Side-chain mutations in a minibinder against a Tse2 toxin domain

The target was a bacterial Tse2 ADP-ribosyltransferase toxin domain-containing protein.

Target sequence: MPRLFRAMKEGEGGLPEEGESARTLGIRPGIDVPVNTPEELFRPGQGGLSVSPDDPLNFPMFRRPPEYQGVGKDQVWTITAAELEPDLAYRPDPTSARHGFIEPARPMTLADYQRALARTRGLWRKATPAAAKRRDSNDA

Starting sequence of the 65-residue minibinder: NKYTPKEKLAIDKAEFAKARAKYLKALEKGPQFLLNTPKGKRILAEYFSKKEKASGQADVIEEQQ

A model of the two together, with the target as the first chain:
Amino acid sequence: MPRLFRAMKEGEGGLPEEGESARTLGIRPGIDVPVNTPEELFRPGQGGLSVSPDDPLNFPMFRRPPEYQGVGKDQVWTITAAELEPDLAYRPDPTSARHGFIEPARPMTLADYQRALARTRGLWRKATPAAAKRRDSNDA
Amino acid sequence: NKYTPKEKLAIDKAEFAKARAKYLKALEKGPQFLLNTPKGKRILAEYFSKKEKASGQADVIEEQQ
Repeated sequence: MPRLFRAMKEGEGGLPEEGESARTLGIRPGIDVPVNTPEELFRPGQGGLSVSPDDPLNFPMFRRPPEYQGVGKDQVWTITAAELEPDLAYRPDPTSARHGFIEPARPMTLADYQRALARTRGLWRKATPAAAKRRDSNDA
Repeated sequence: NKYTPKEKLAIDKAEFAKARAKYLKALEKGPQFLLNTPKGKRILAEYFSKKEKASGQADVIEEQQ
């Protein structure tokens, strides 16, 4: 079960901020998923919350904060794919090894999927900063 | 004759929905069709281009709220 990473704004209580943006815990209807209304069914294989598996350096540079050799502003958070069960699952992006989705484990309404994502909020942990790796690479 | 931010988003989402449908249909042939054929590569490039355009417009609207 892979470790999954996402750069998200930090909200109250030292946990990821909930929202409907690329920088929050949540998805943008009609963009990240093909459905627009809370009652529409959203199914496995139709996209979801974007994450990167295995290594936060799999993020594009604009998403990574400086401790991960990037220029982004947001904290990097991690969760394991096992922690998504039973309502959510990880699906690798078939076109990129550096990307995947947190998706519904079975067909559910968009509203239920958003609530399932919100229920993971307390399971996300701040990822270990890449700053320790940079210290080992001193120009001396 | 300017579009409002919400009208721009609706236009961008509609264009993206067309590109996403082509992408999902093509994905039924397997990821190698999208990655390794000229037609598949065009479908994939259009998908990402339209997704990025709609994403940028959505972020503009979120900041105004």

All structures and outcomes described here were computational predictions, and none was measured in an assay.

In the first trial, with F48H/S55W, the binder was predicted to rank below the incumbent, the best design so far and at this point the starting sequence. Both positions lay in the binder's third helix. S55 had made a hydrogen bond to target R28, whereas W55 rested against target I31; H48 only grazed target T95, where F48 had made no lasting contact. Binder D59 gained a salt bridge to target R63, but binder K13 lost its hydrogen bond to the backbone of target P29, and binder A54 lost contact with target I31. The bulky indole may have shifted the interface, although the two mutations were not separated.

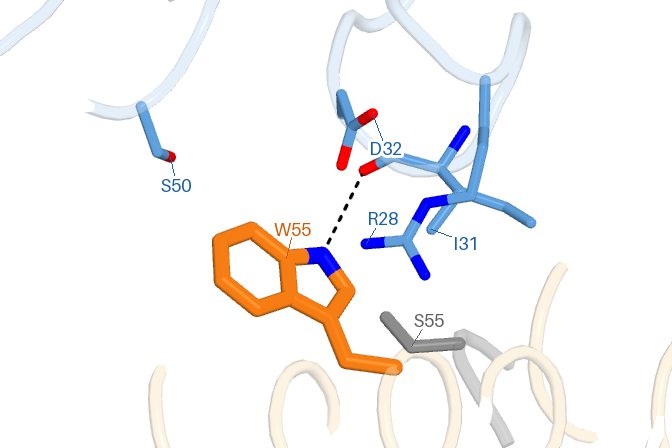
S55W is shown with target R28, I31, D32 and S50, with the old side chain in gray, the new one in orange and target residues in blue. In every panel, a dashed line is a polar contact in that particular model; the text follows the consensus of the predictions, so the two can differ.

The variant E62Q was predicted to be strongly affinity-lowering. Binder E62, near the end of the third helix, had only brushed target E20 and S21, and the variant could not be placed on the target with confidence. Glutamine keeps the size of glutamate but removes its charge. Such faint contacts did not explain so large a loss.

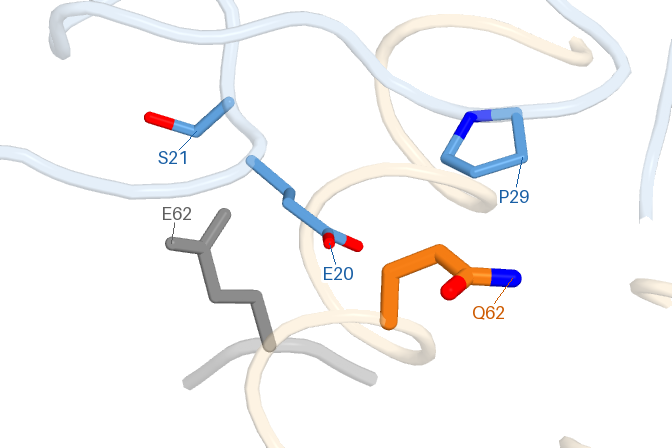
E62Q is overlaid on the earlier design's pose beside target E20, S21 and P29.

Compared with the incumbent, the binder carrying L44A showed a large loss of predicted affinity. L44, in the third helix, had made no persistent contact with the target, yet shortening it left the binding mode uncertain. The leucine may have supported the binder's own packing, but the interface contacts offered no explanation.

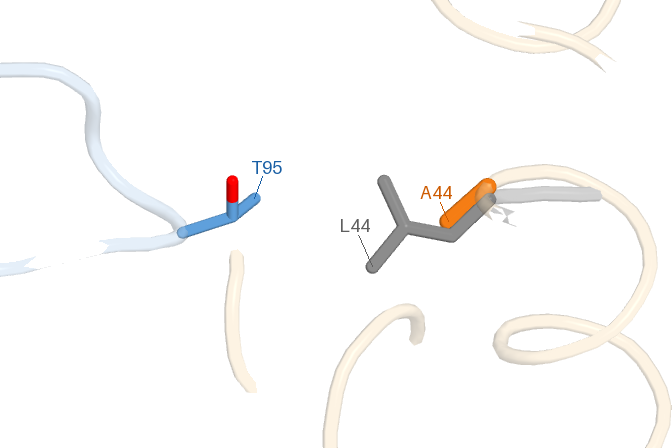
L44A is overlaid on the earlier design's pose near target T95.

D59A greatly weakened the modelled interaction with the target. Binder D59 had formed a salt bridge from the third helix to target R28, and no reliable complex emerged with alanine in its place. A methyl group cannot pair with the positive guanidinium of arginine, so the starting design probably relied on this charge pair to position the helix.

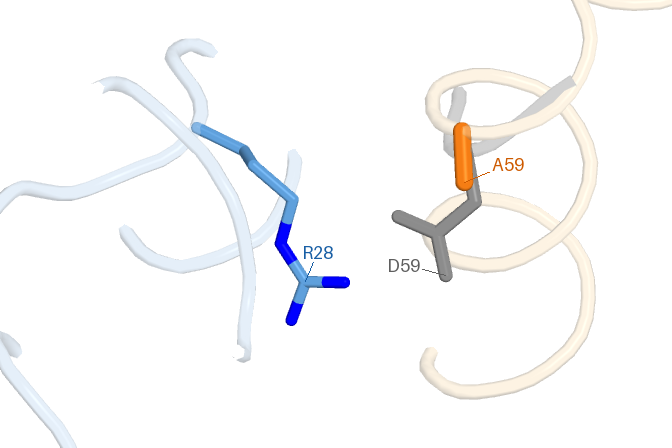
D59A is shown with target R28, superimposed on the earlier design's pose.

Modelling suggested that F16A loosened binding relative to the incumbent. F16, in the binder's first helix, had lain against target I31, a hydrophobic loop residue also contacted by binder K13, K51 and A54. The variant had no well-defined placement. Alanine was presumably too short to cover the isoleucine as the ring had done.

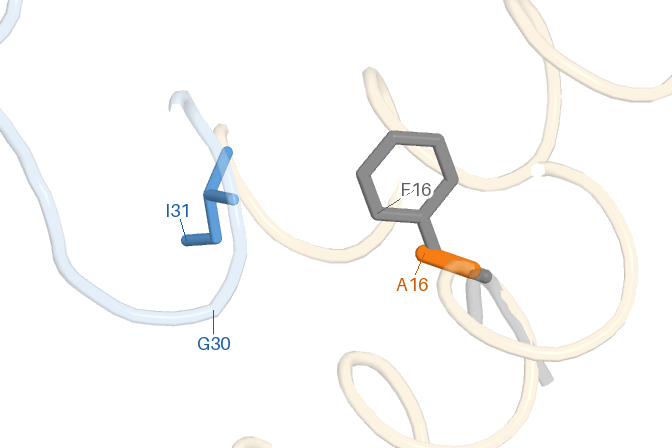
F16A is overlaid on the earlier design's pose beside target G30 and I31.

After L27I/P31M, computed binding moved sharply downward. Binder L27 in the first helix and P31 in the second had both packed against target P94, and the double mutant could not be positioned reliably. Isoleucine branches closer to the backbone than leucine, while methionine replaces a rigid ring with a flexible chain. Either change could have spoiled the fit around the target proline.

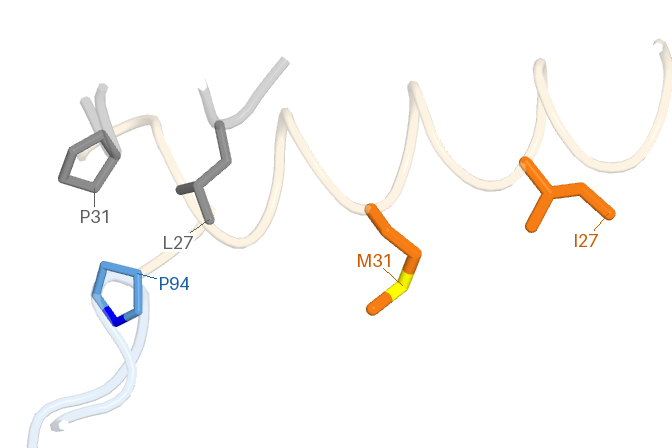
L27I/P31M is shown with target P94, superimposed on the earlier design's pose.

With L35F, the binder was expected to rank below the incumbent. L35, in the second helix, had rested on target T95, whereas the variant's position on the target was uncertain. Both side chains are hydrophobic, which suggested that size or shape mattered at this site.

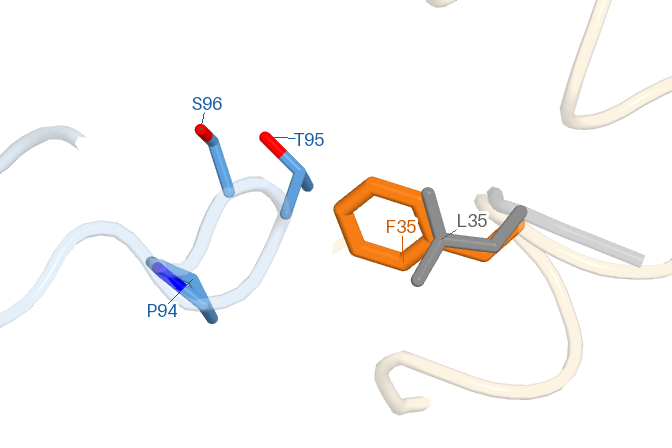
L35F is overlaid on the earlier design's pose beside target P94, T95 and S96.

The prediction classed K13H/L27N as strongly affinity-lowering. Binder K13 had donated a hydrogen bond to the backbone of target P29 and lain along target I31, while binder L27 had met target P94. No dependable arrangement was found for the variant. Histidine lacks the reach of lysine, and polar asparagine is a poor partner for a proline ring, so either mutation might have contributed.

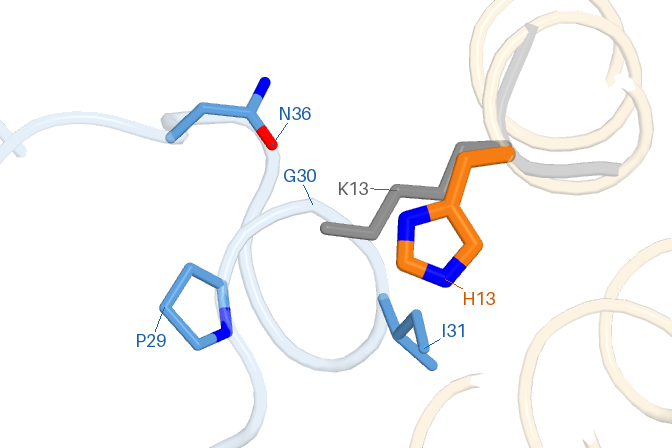
K13H is overlaid on the earlier design's pose with target P29, G30, I31 and N36.

Relative to the incumbent, the binder carrying L34I showed a large loss of computed affinity. L34, in the second helix, had made only glancing contact with target T95, and the variant had no convincing placement. That contact hardly accounted for the result; a beta-branched residue may have disturbed the helix that presented binder P31 and L35.

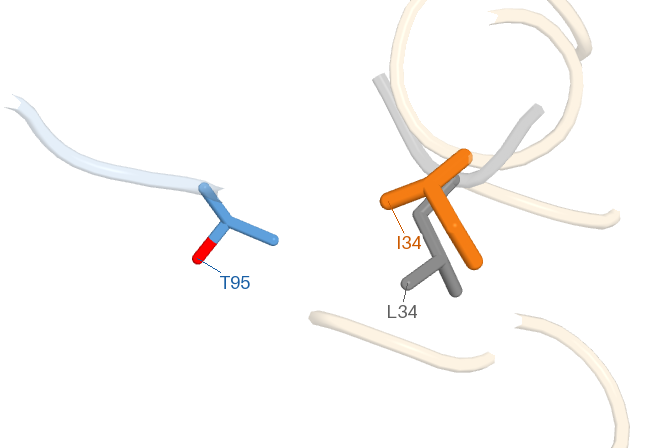
L34I is shown near target T95, superimposed on the earlier design's pose.

L24N was predicted to weaken the interaction severely. Binder L24, in the first helix, had no stable target contact, and the complex became uncertain with asparagine there. Asparagine is polar and favors helices less than leucine does, so the cost may have arisen within the binder's fold.

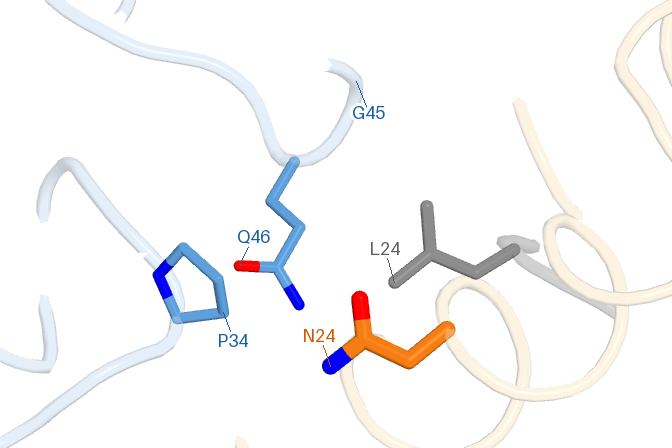
L24N is shown with target P34, G45 and Q46.

The calculation suggested that S55F loosened binding greatly. It removed the binder hydroxyl that had bonded to target R28, and no trustworthy binding mode resulted. Unlike the earlier tryptophan, this aromatic residue was introduced alone, showing that a change at position 55 was enough to damage the predicted interface.

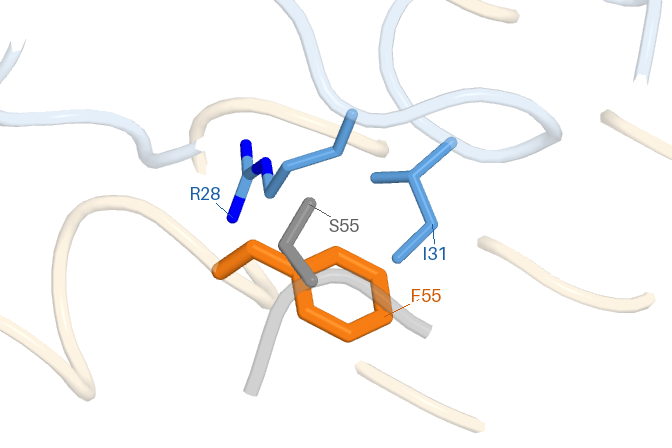
S55F is shown with target R28 and I31.

Predicted binding fell steeply after Q57L. Binder Q57, in the third helix, had not engaged the target consistently, and the leucine variant could not be placed with any certainty. The contacts did not explain why a polar side chain was preferred here.

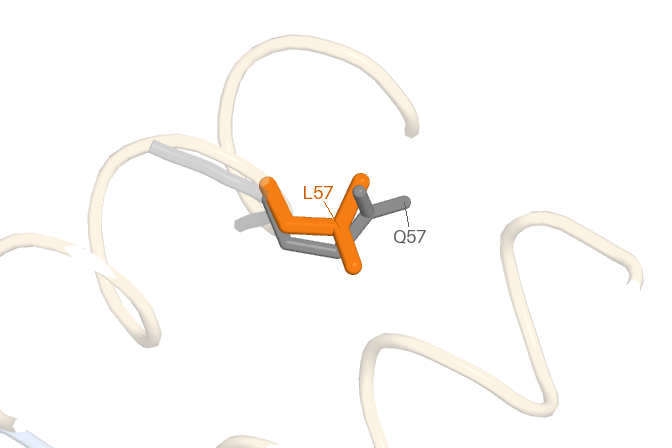
Q57L is overlaid on the earlier design's pose, with no target residue close enough to be drawn.

With S55M, the binder ranked far below the incumbent in predicted binding. Methionine could not supply the serine's hydroxyl to target R28, and the complex was again poorly defined. Since a flexible chain had fared badly as well as a rigid ring, position 55 appeared to need small size, hydrogen bonding or both. The starting design remained the incumbent.

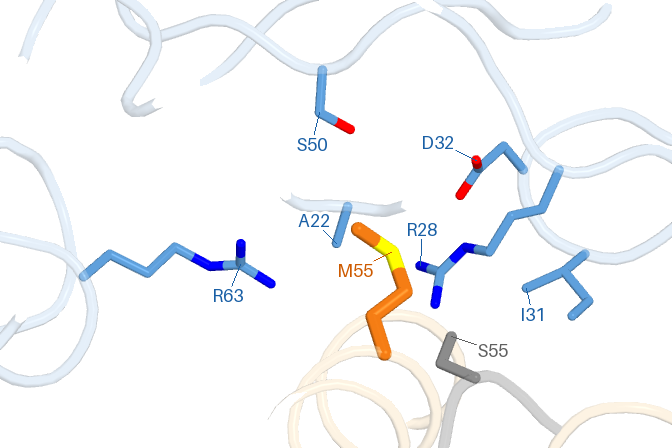
S55M is shown with target A22, R28, I31, D32, S50 and R63.

The variant F16L/L44H was predicted to be affinity-enhancing and became the incumbent. Binder L16 preserved the packing against target I31, consistent with a need for hydrophobic bulk beyond that of alanine, though not for a ring. Binder H44 both packed against target T95 and formed a hydrogen bond with it, where L44 had lacked a steady partner. An imidazole suits threonine, which offers a hydroxyl as well as a methyl group. This new contact was a plausible source of the gain, but neither mutation was tested alone.

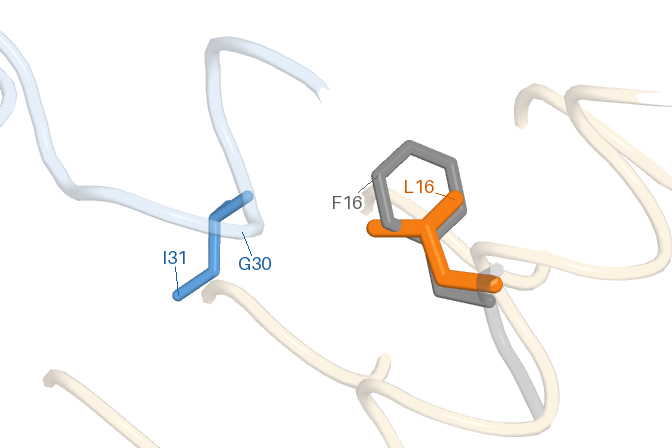
F16L is shown with target G30 and I31.

In comparison with the new incumbent, the binder carrying K13H showed a large loss of modelled affinity. K13 had bonded to the backbone of target P29 and lain across target G30 and I31; with histidine, no reliable placement was found. Tested here without L27N, the mutation was damaging by itself. The site probably required the long aliphatic stem of lysine to follow the loop and bring an amine to its backbone.

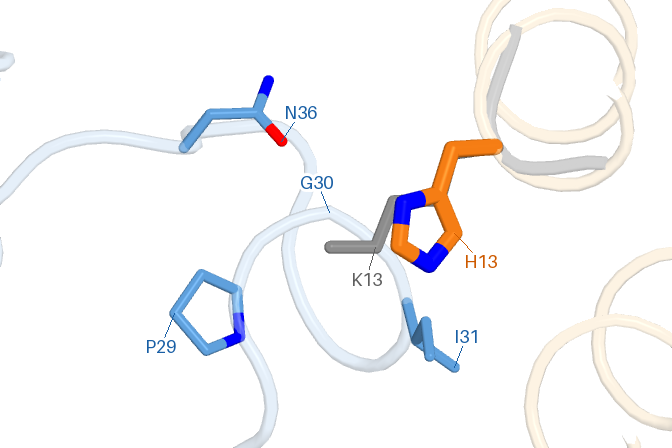
K13H is shown beside target P29, G30, I31 and N36, superimposed on the earlier design's pose.

F48L strengthened the predicted interaction and was carried forward alongside F16L/L44H. Neither phenylalanine nor leucine at this third-helix position made sustained contact with the target, so the contacts did not explain the gain. The smaller side chain, one turn from binder H44, may have let neighboring residues settle more favorably.

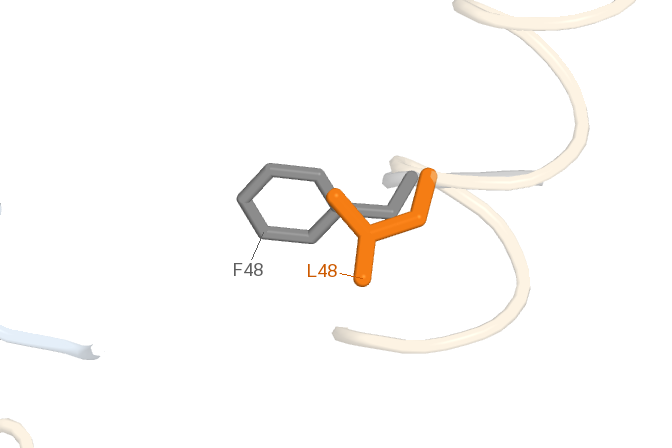
F48L is shown, with no target residue near enough to be drawn.

Modelling indicated that A26G made binding much looser than in the incumbent. Binder A26, in the first helix, had no regular partner on the target, and the variant's binding mode was unresolved. Glycine makes a backbone more flexible, so the loss may have reflected a less stable helix.

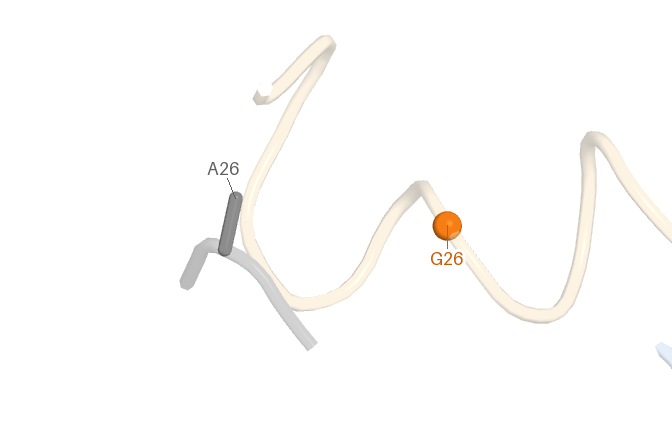
A26G is overlaid on the earlier design's pose, with no target residue within drawing distance.

When L35F was tried on the incumbent carrying F16L/L44H/F48L, computed binding moved sharply downward. This time binder F35 packed against target T95, as L35 had, so the loss could not be traced to a missing contact. Taken with the earlier L35F trial, the result suggested that a broad, flat ring fitted this loop less well than leucine, even when it reached the same residue.

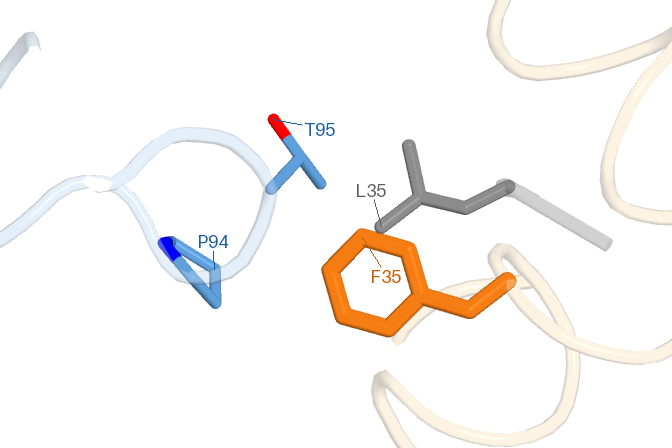
L35F is shown with target P94 and T95.

With R20F, the binder was predicted to rank above the incumbent, and the mutation was kept. Binder R20, in the first helix, had packed against target P34 and bonded to the target backbone, at V33 in the starting design and at I31 in the incumbent. F20 gave up that hydrogen bond and lay along target D32, V33 and P34. Binder L24 also came into contact with target P34, while binder L27 lost its contact with target P94. Broader packing over the loop around P34 apparently outweighed both losses.

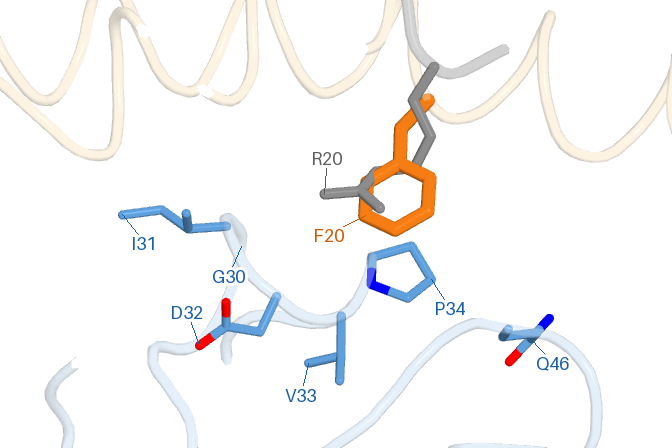
R20F is shown with target G30, I31, D32, V33, P34 and Q46.

The best design overall carried F16L/R20F/L44H/F48L. Its predicted binding was far better than that of the starting design, and its interface was modelled with confidence.

Final sequence: NKYTPKEKLAIDKAELAKAFAKYLKALEKGPQFLLNTPKGKRIHAEYLSKKEKASGQADVIEEQQ

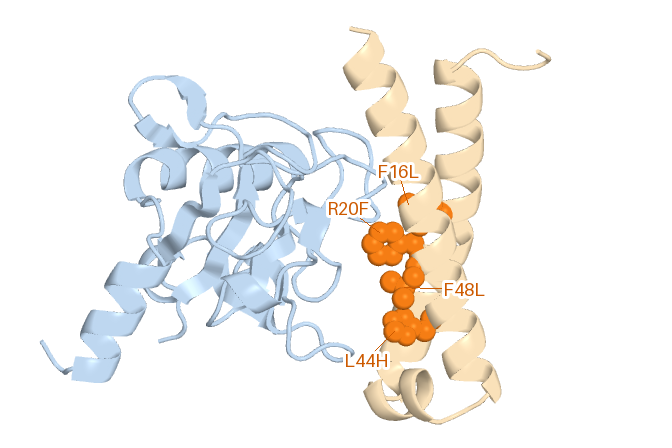
The whole final complex is shown with the target in pale blue, the binder in pale orange and the side chains that differ from the start as orange spheres.

The predictions favored a binder that covered two stretches of target loop with closely fitted side chains and a few hydrogen bonds. At the stretch from R28 to N36, binder L16, K51 and A54 packed around target I31, with a medium-sized hydrophobic residue sufficing at position 16. Binder position 13 favored a long hydrogen-bond donor: its lysine lay over target G30 and I31 and bonded to target N36 and the P29 backbone. Position 20 favored an aromatic ring along target D32 to P34, supported by binder L24 against target P34 and Q46. Position 55 favored a small polar serine facing target R28. At the other stretch, binder P31 met target P94, while target T95 was served by leucine at position 35 and a hydrogen-bonding histidine at position 44.

The predictions disfavored bulky residues at binder position 55, phenylalanine at 35, histidine at 13 and alanine at 16 or 44. They also favored keeping the acidic D59 and E62, although both were tested only in the starting design and the D59 salt bridge was not among the final contacts. Positions with little or no target contact when tested were not free to vary either: leucine was preferred to phenylalanine at 48, and L24N, A26G, L34I and Q57L each carried a large predicted cost.